# A minibinder against a DUF2007 domain-containing protein

Target, a DUF2007 domain-containing protein from Bacteroidota: METRDKTIVLHVYSEMSEAKMIQDRLAENGIVSFLNDENVLGLDPVGGVELRLFEKDMEAAEKIIREGTKG

Starting binder: HRLRDRVVPMSADFYRNPKTGRPQLNAAFRPRGERGGLIYIAIVADPKTGRPELVRAEADTDEDLRAAREVAAEILERRLAQ

Co-folded model of the target and the binder:
Amino acid sequence: METRDKTIVLHVYSEMSEAKMIQDRLAENGIVSFLNDENVLGLDPVGGVELRLFEKDMEAAEKIIREGTKG
Amino acid sequence: HRLRDRVVPMSADFYRNPKTGRPQLNAAFRPRGERGGLIYIAIVADPKTGRPELVRAEADTDEDLRAAREVAAEILERRLAQ
Repeated sequence: METRDKTIVLHVYSEMSEAKMIQDRLAENGIVSFLNDENVLGLDPVGGVELRLFEKDMEAAEKIIREGTKG
Repeated sequence: HRLRDRVVPMSADFYRNPKTGRPQLNAAFRPRGERGGLIYIAIVADPKTGRPELVRAEADTDEDLRAAREVAAEILERRLAQ
């Protein structure tokens, strides 16, 4: 019996470079994340890049992002 | 048809976790034939055996999870062989 988790969209960034920077910071801390570029998918030309991650990692990810934003 | 044919790879990111030293693959797939939600999966290599181990996955069905896991494990193993 396989366990299944849930992902959530943590934040939507206006630029891919910004989203990748955050994703890299999360990866440095062992947190897996995924980027969905809605413009590339053709879903929303005004939309941004969704940073998606597993719900279990949400709290740790928010802490990491908040601390980096301070600096 | 093979189980792996149930899904189409969308992305795959390989890196070595700096805290654990374990190689890890983060991958996303879409179900073939019907547009349900994407499948998101994270797998790591077992430090003792080298076998891919599931860390976390989101999939609508167990069949989609198994298909995505199979393909992701193949990708991870190929990257480790380099």

None of these binders was made or assayed; all structures and binding effects are predictions.

## The central strands and the loop at binder position 19

The first mutant was A27→V + I41→L, on binder strands 2 and 3, where both original residues only grazed target F34. It outperformed the starting design in silico, and both changes were kept. The new side chains still only grazed F34, so their contacts did not explain the gain.

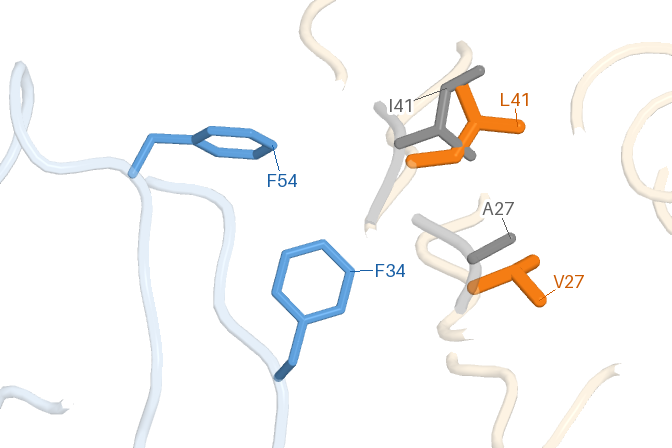
A27→V + I41→L near target F34 and F54, with old side chains gray, new ones orange and target residues blue. Each close-up shows one of several predicted models, with close polar atoms joined by dashes; the text goes by what most predictions agree on, which may be fewer bonds.

K19→E reversed the charge of a loop residue lying against target E28 and N29. Predicted affinity was far lower than for the best design so far. E19 found no stable partner and the binder docked differently, plausibly because target E28 repelled the new carboxylate.

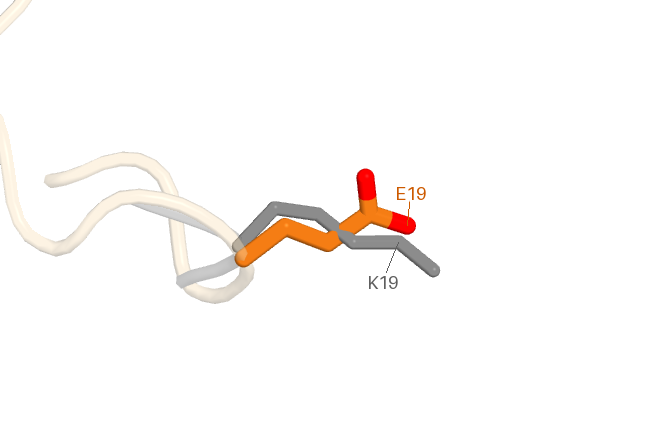
K19→E, with the old binder superposed on the new pose and no target residue near enough to draw.

## Strand 4 and neighboring contacts

R56→E replaced a strand 4 arginine that formed salt bridges with target D5 and D57 and rested against target F54 and K56. The mutant underperformed in silico. The pose changed and E56 held no lasting contact, suggesting that the two target aspartates mattered more than the nearby lysine.

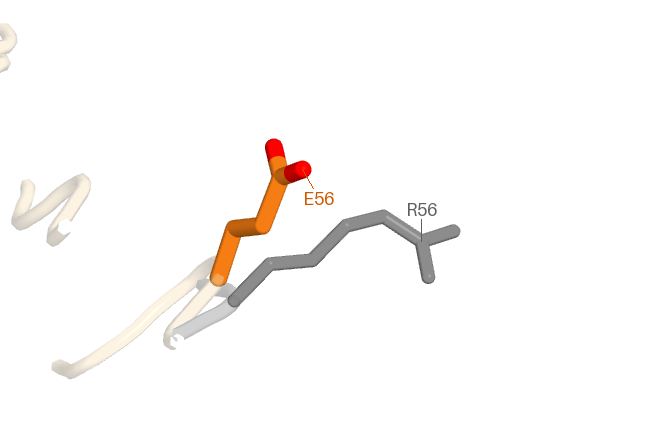
R56→E, with the old binder overlaid on the new pose and no target residue within drawing range.

R56→H + A59→G altered the same arginine and a loop alanine whose backbone hydrogen-bonded to target R4. Predicted affinity was lower. H56 touched target F54 and K56 and hydrogen-bonded to D5 but formed no salt bridges, while G59 hardly reached R4. Either loss could have been responsible.

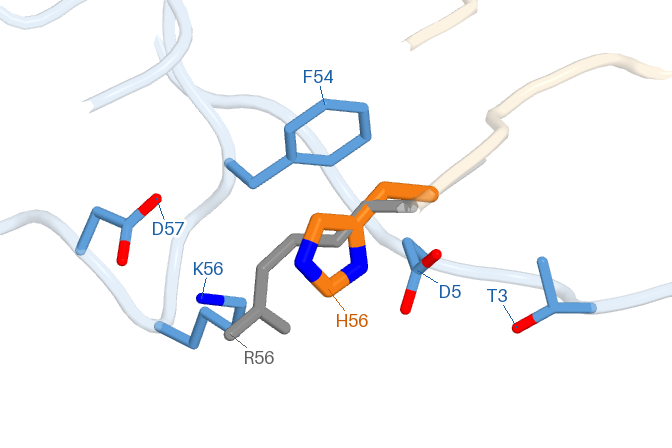
R56→H among target D5, F54, K56 and D57.

K19→H + Y40→L changed the lysine beside target E28 and N29, and a strand 3 tyrosine that lay against target T7, F34 and R52 and hydrogen-bonded to N36 and R52. This pair underperformed in silico. H19 touched target N29 and G30, and L40 retained only T7 and F34. Losing the tyrosine's hydrogen bonds or the lysine's charge may have hurt.

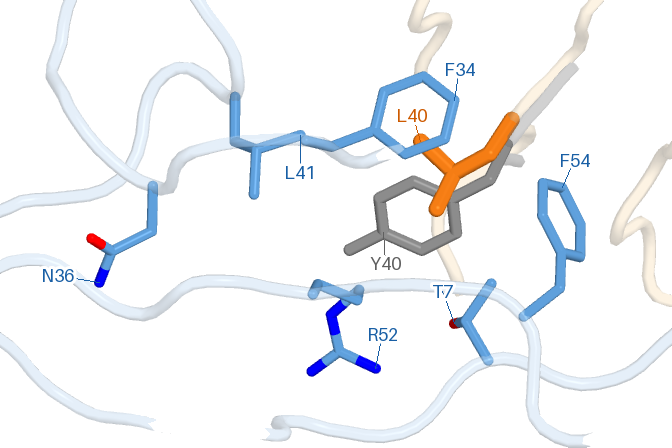
Y40→L beside target T7, F34, N36 and R52.

In K19→R + A59→Y, the old residues touched target E28 and N29, and target R4, respectively. Predicted affinity was higher, and this became the best design so far. R19 kept the lysine's partners, while Y59 kept the backbone bond and added packing against R4. Binder D13 and N26 gained hydrogen bonds to the target backbone at L35 and S33, although binder D62 lost its salt bridge to R4. Neither change could be credited alone.

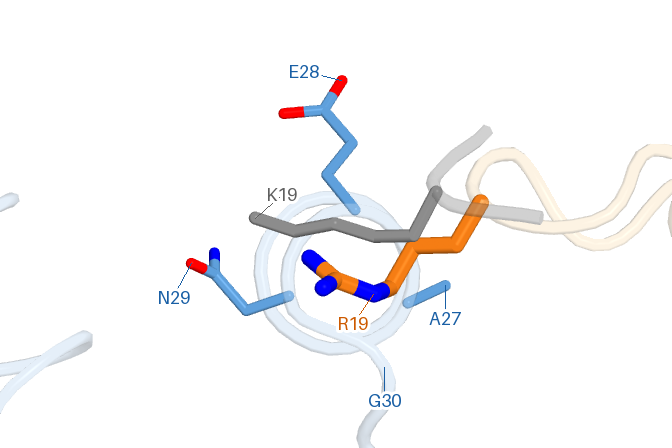
K19→R next to target A27, E28, N29 and G30.

## The rim of the interface and the target's N-terminal segment

Q24→N shortened a strand 2 residue that just brushed target V32. It underperformed the best design so far by a wide margin in silico. N24 had no consistent contact, and binder D13, R19 and A57 lost links to target L35, N29 and T3, respectively. The faint original contact did not explain so large an effect.

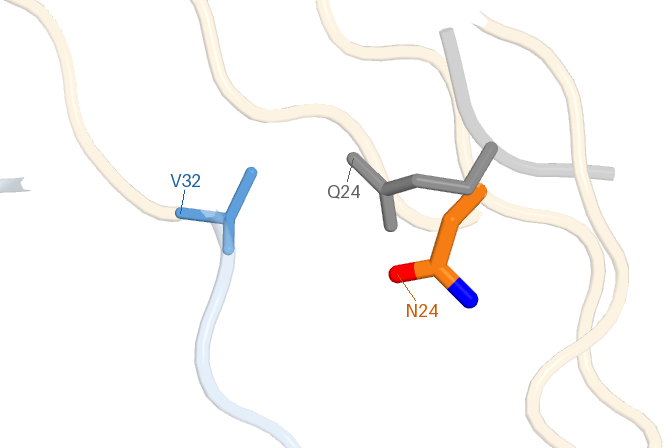
Q24→N near target V32.

R19→E + A57→G changed the arginine against target E28 and N29, and a strand 4 alanine paired backbone to backbone with target T3 and D5. Predicted affinity was much lower, and no reliable complex emerged. Repulsion from E28 would fit the earlier K19→E result, and glycine may also have loosened the strand.

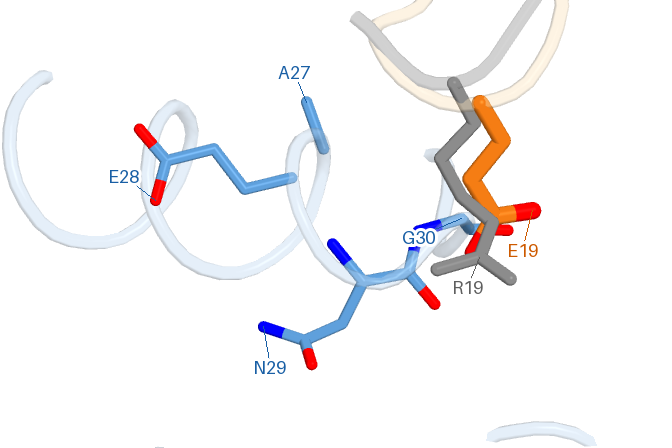
R19→E placed on the earlier design's pose, near target E28 and N29.

R56→M + E58→Q removed two charges from strand 4. R56 had touched target D5, F54 and K56, while E58 lay against target K6 and T7, hydrogen-bonding to the threonine's side chain and backbone. The mutant fell far short in predicted affinity. Both replacements preserved those contacts, although binder A57 lost its backbone pairing with target T3. The charges themselves may therefore have mattered.

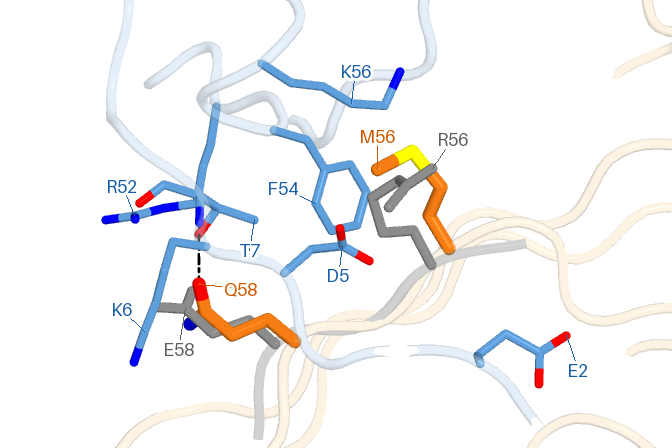
R56→M + E58→Q with target D5, K6, T7, F54 and K56.

L54→V trimmed a strand 4 residue in glancing contact with target T3. It strongly underperformed in silico. V54 only skimmed target E2, and binder D13, R19 and A57 lost contacts with target L35, E28 and T3. The leucine may have helped seat the sheet, though its own contacts offered little explanation.

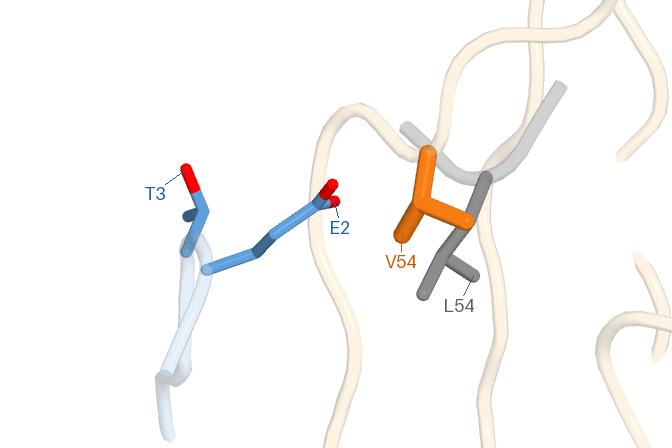
L54→V beside target E2 and T3.

## The binder sheet across the target's helix and strands

D13→F replaced a strand 1 aspartate that hydrogen-bonded to target Q23 and the L35 backbone. Predicted affinity was far lower. The binder could not be placed with confidence, perhaps because a bulky ring without hydrogen-bonding groups suited this polar site poorly.

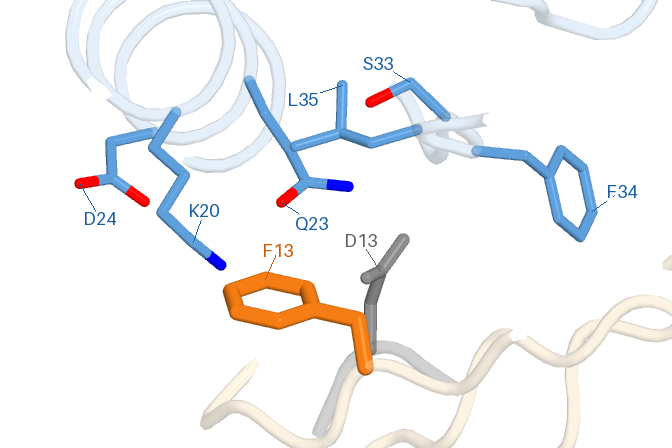
D13→F placed on the earlier design's pose, near target Q23, D24 and L35.

E58→W changed the glutamate that touched target K6 and hydrogen-bonded to T7. This mutant underperformed severely in silico and gave no dependable pose. Tryptophan probably could not replace the carboxylate as a hydrogen-bond acceptor, and its bulk may have crowded the site.

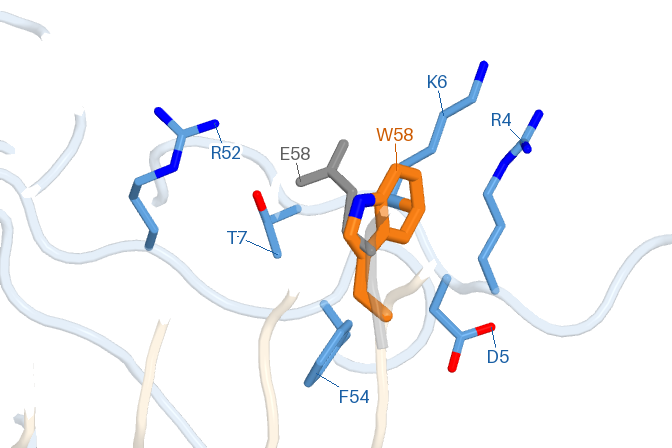
E58→W with target D5, K6, T7 and R52.

Y15→R + A42→M altered a strand 1 tyrosine resting on target helix residue A27 and a strand 3 alanine resting on target V32. Predicted affinity dropped sharply. Both contacts persisted and R15 added a salt bridge to target D24, but binder D13 lost its hydrogen bonds and R19 left target E28. Either change could have disturbed the fit, and the new salt bridge evidently did not compensate.

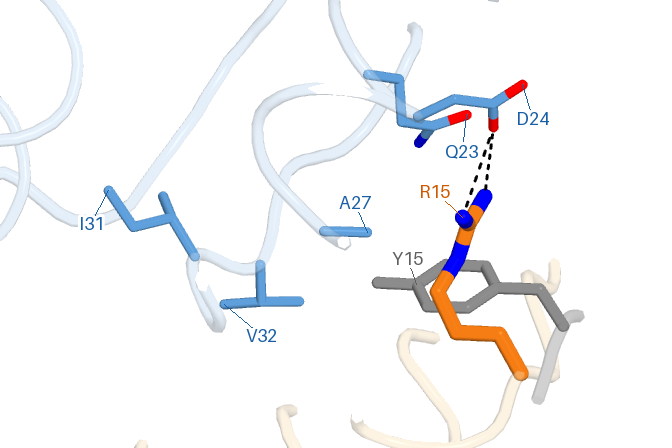
Y15→R near target Q23, D24 and A27.

A42→K, on its own, replaced the alanine against target V32. It greatly underperformed in silico, with no trustworthy binding arrangement. A long, charged side chain was probably hard to accommodate against this hydrophobic patch.

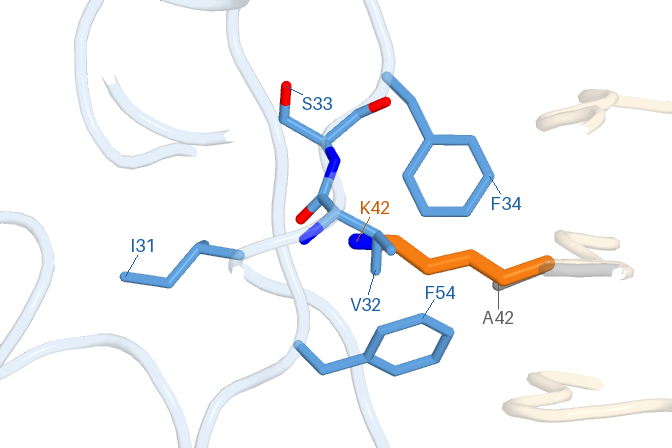
A42→K placed on the earlier design's pose, beside target V32, F34 and F54.

S11→M + E58→N changed a strand 1 serine hydrogen-bonded to target N36 and the glutamate bonded to target T7. Predicted affinity was much lower, and the pose was uncertain. Methionine lacks serine's hydroxyl, and asparagine is shorter than glutamate and neutral, so either polar link may have failed.

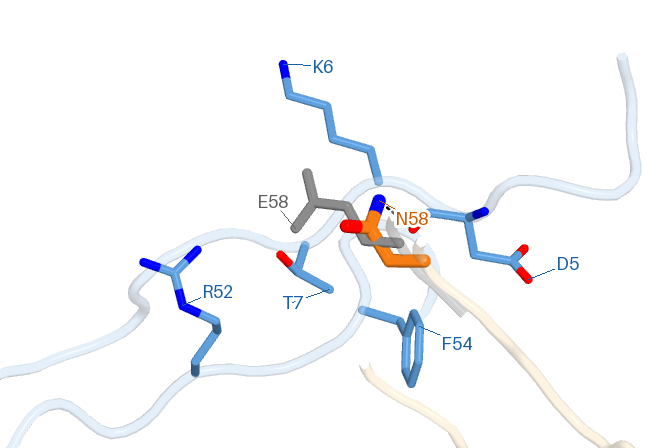
E58→N near target D5, K6 and T7.

N26→S + A42→F involved a strand 2 asparagine that touched target F34 and bonded to the S33 backbone, plus the alanine on target V32. The pair underperformed heavily in silico. S26 kept those contacts and added V32, while F42 reached target F54 as well as V32. However, the binder shifted, and its P18 left target A27 and E28. The larger ring may have acted as a wedge.

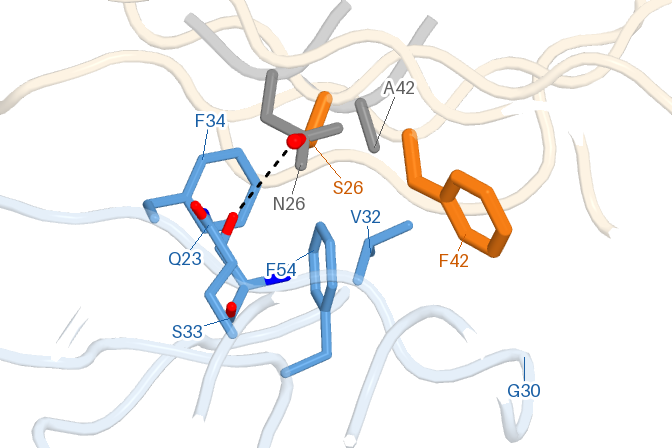
N26→S + A42→F with target V32, S33, F34 and F54.

D13→H changed the aspartate bonded to target Q23 and the L35 backbone. It outperformed the best design so far in silico and was carried forward. H13 gave up those bonds but still lay against Q23 and hydrogen-bonded to target D24, while binder S11 picked up the L35 backbone. Unlike phenylalanine, histidine offers a polar ring, and it may also have relieved repulsion between the two aspartates.

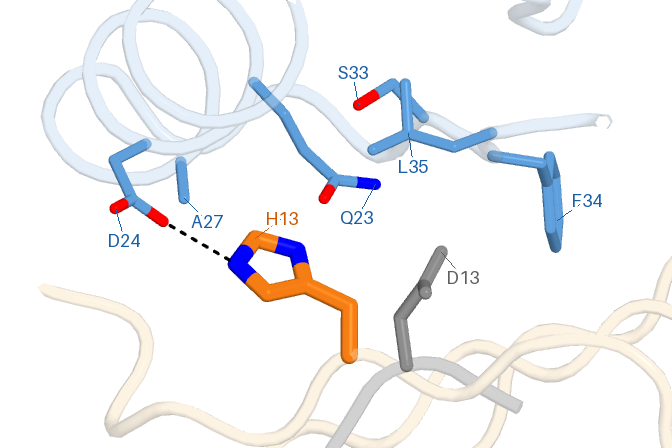
D13→H among target Q23, D24, A27 and L35.

L38→F + A42→K changed a loop leucine in marginal contact with target N36 and the alanine against target V32. Predicted affinity was far lower, and no convincing complex formed. Lysine alone had done likewise, so it was the likelier cause; the effect of F38 remained unknown.

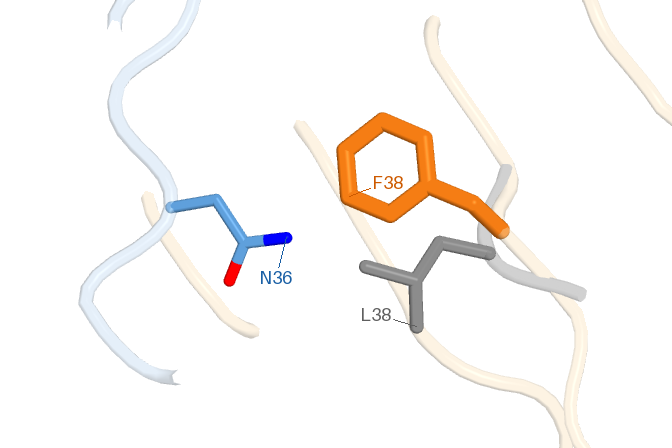
L38→F placed on the earlier design's pose, beside target N36.

## The whole interface

The best design overall carried D13→H + K19→R + A27→V + I41→L + A59→Y. Its predicted affinity was far higher than the starting binder's, and its interface was modelled with confidence.

Final binder: HRLRDRVVPMSAHFYRNPRTGRPQLNVAFRPRGERGGLIYLAIVADPKTGRPELVRAEYDTDEDLRAAREVAAEILERRLAQ

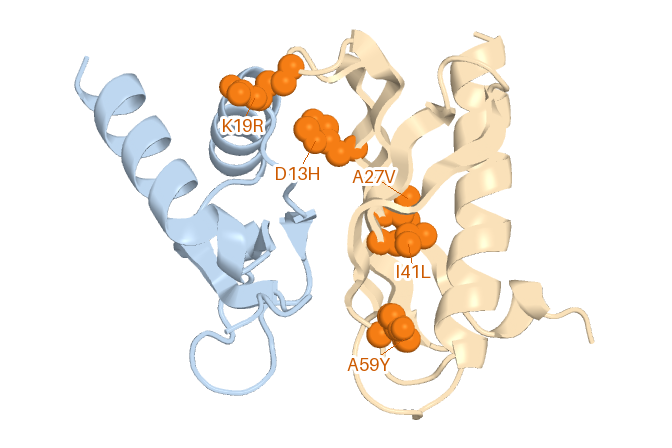
The final complex, with the target pale blue, the binder pale orange and side chains that differ from the start as orange spheres.

The predictions favor a binder sheet that covers target V32 and F34 using N26, Y40 and A42. Position 42 appears to need a small side chain, since every mutant that enlarged it fared far worse. Tyrosine at 40 combines packing with a hydrogen bond to target R52, although it was never changed alone.

Along the target helix and the segment after it, the models favor histidine at binder position 13 for target Q23 and D24, and a positive residue at 19, which finally rested on target G30. Binder Y15 and P18 cover target A27 and E28, and S11 bonds to the target backbone at L35. On strand 4, they favor arginine at 56 against target D5 and F54, and glutamate at 58 bonded to target T7.

The predictions argue against acidic residues at binder positions 19 and 56, phenylalanine at 13, bulk at 42 or 58, and removing the charges at 56 and 58 together. They also disfavor shortening binder Q24 or L54, however slight those residues' contacts look.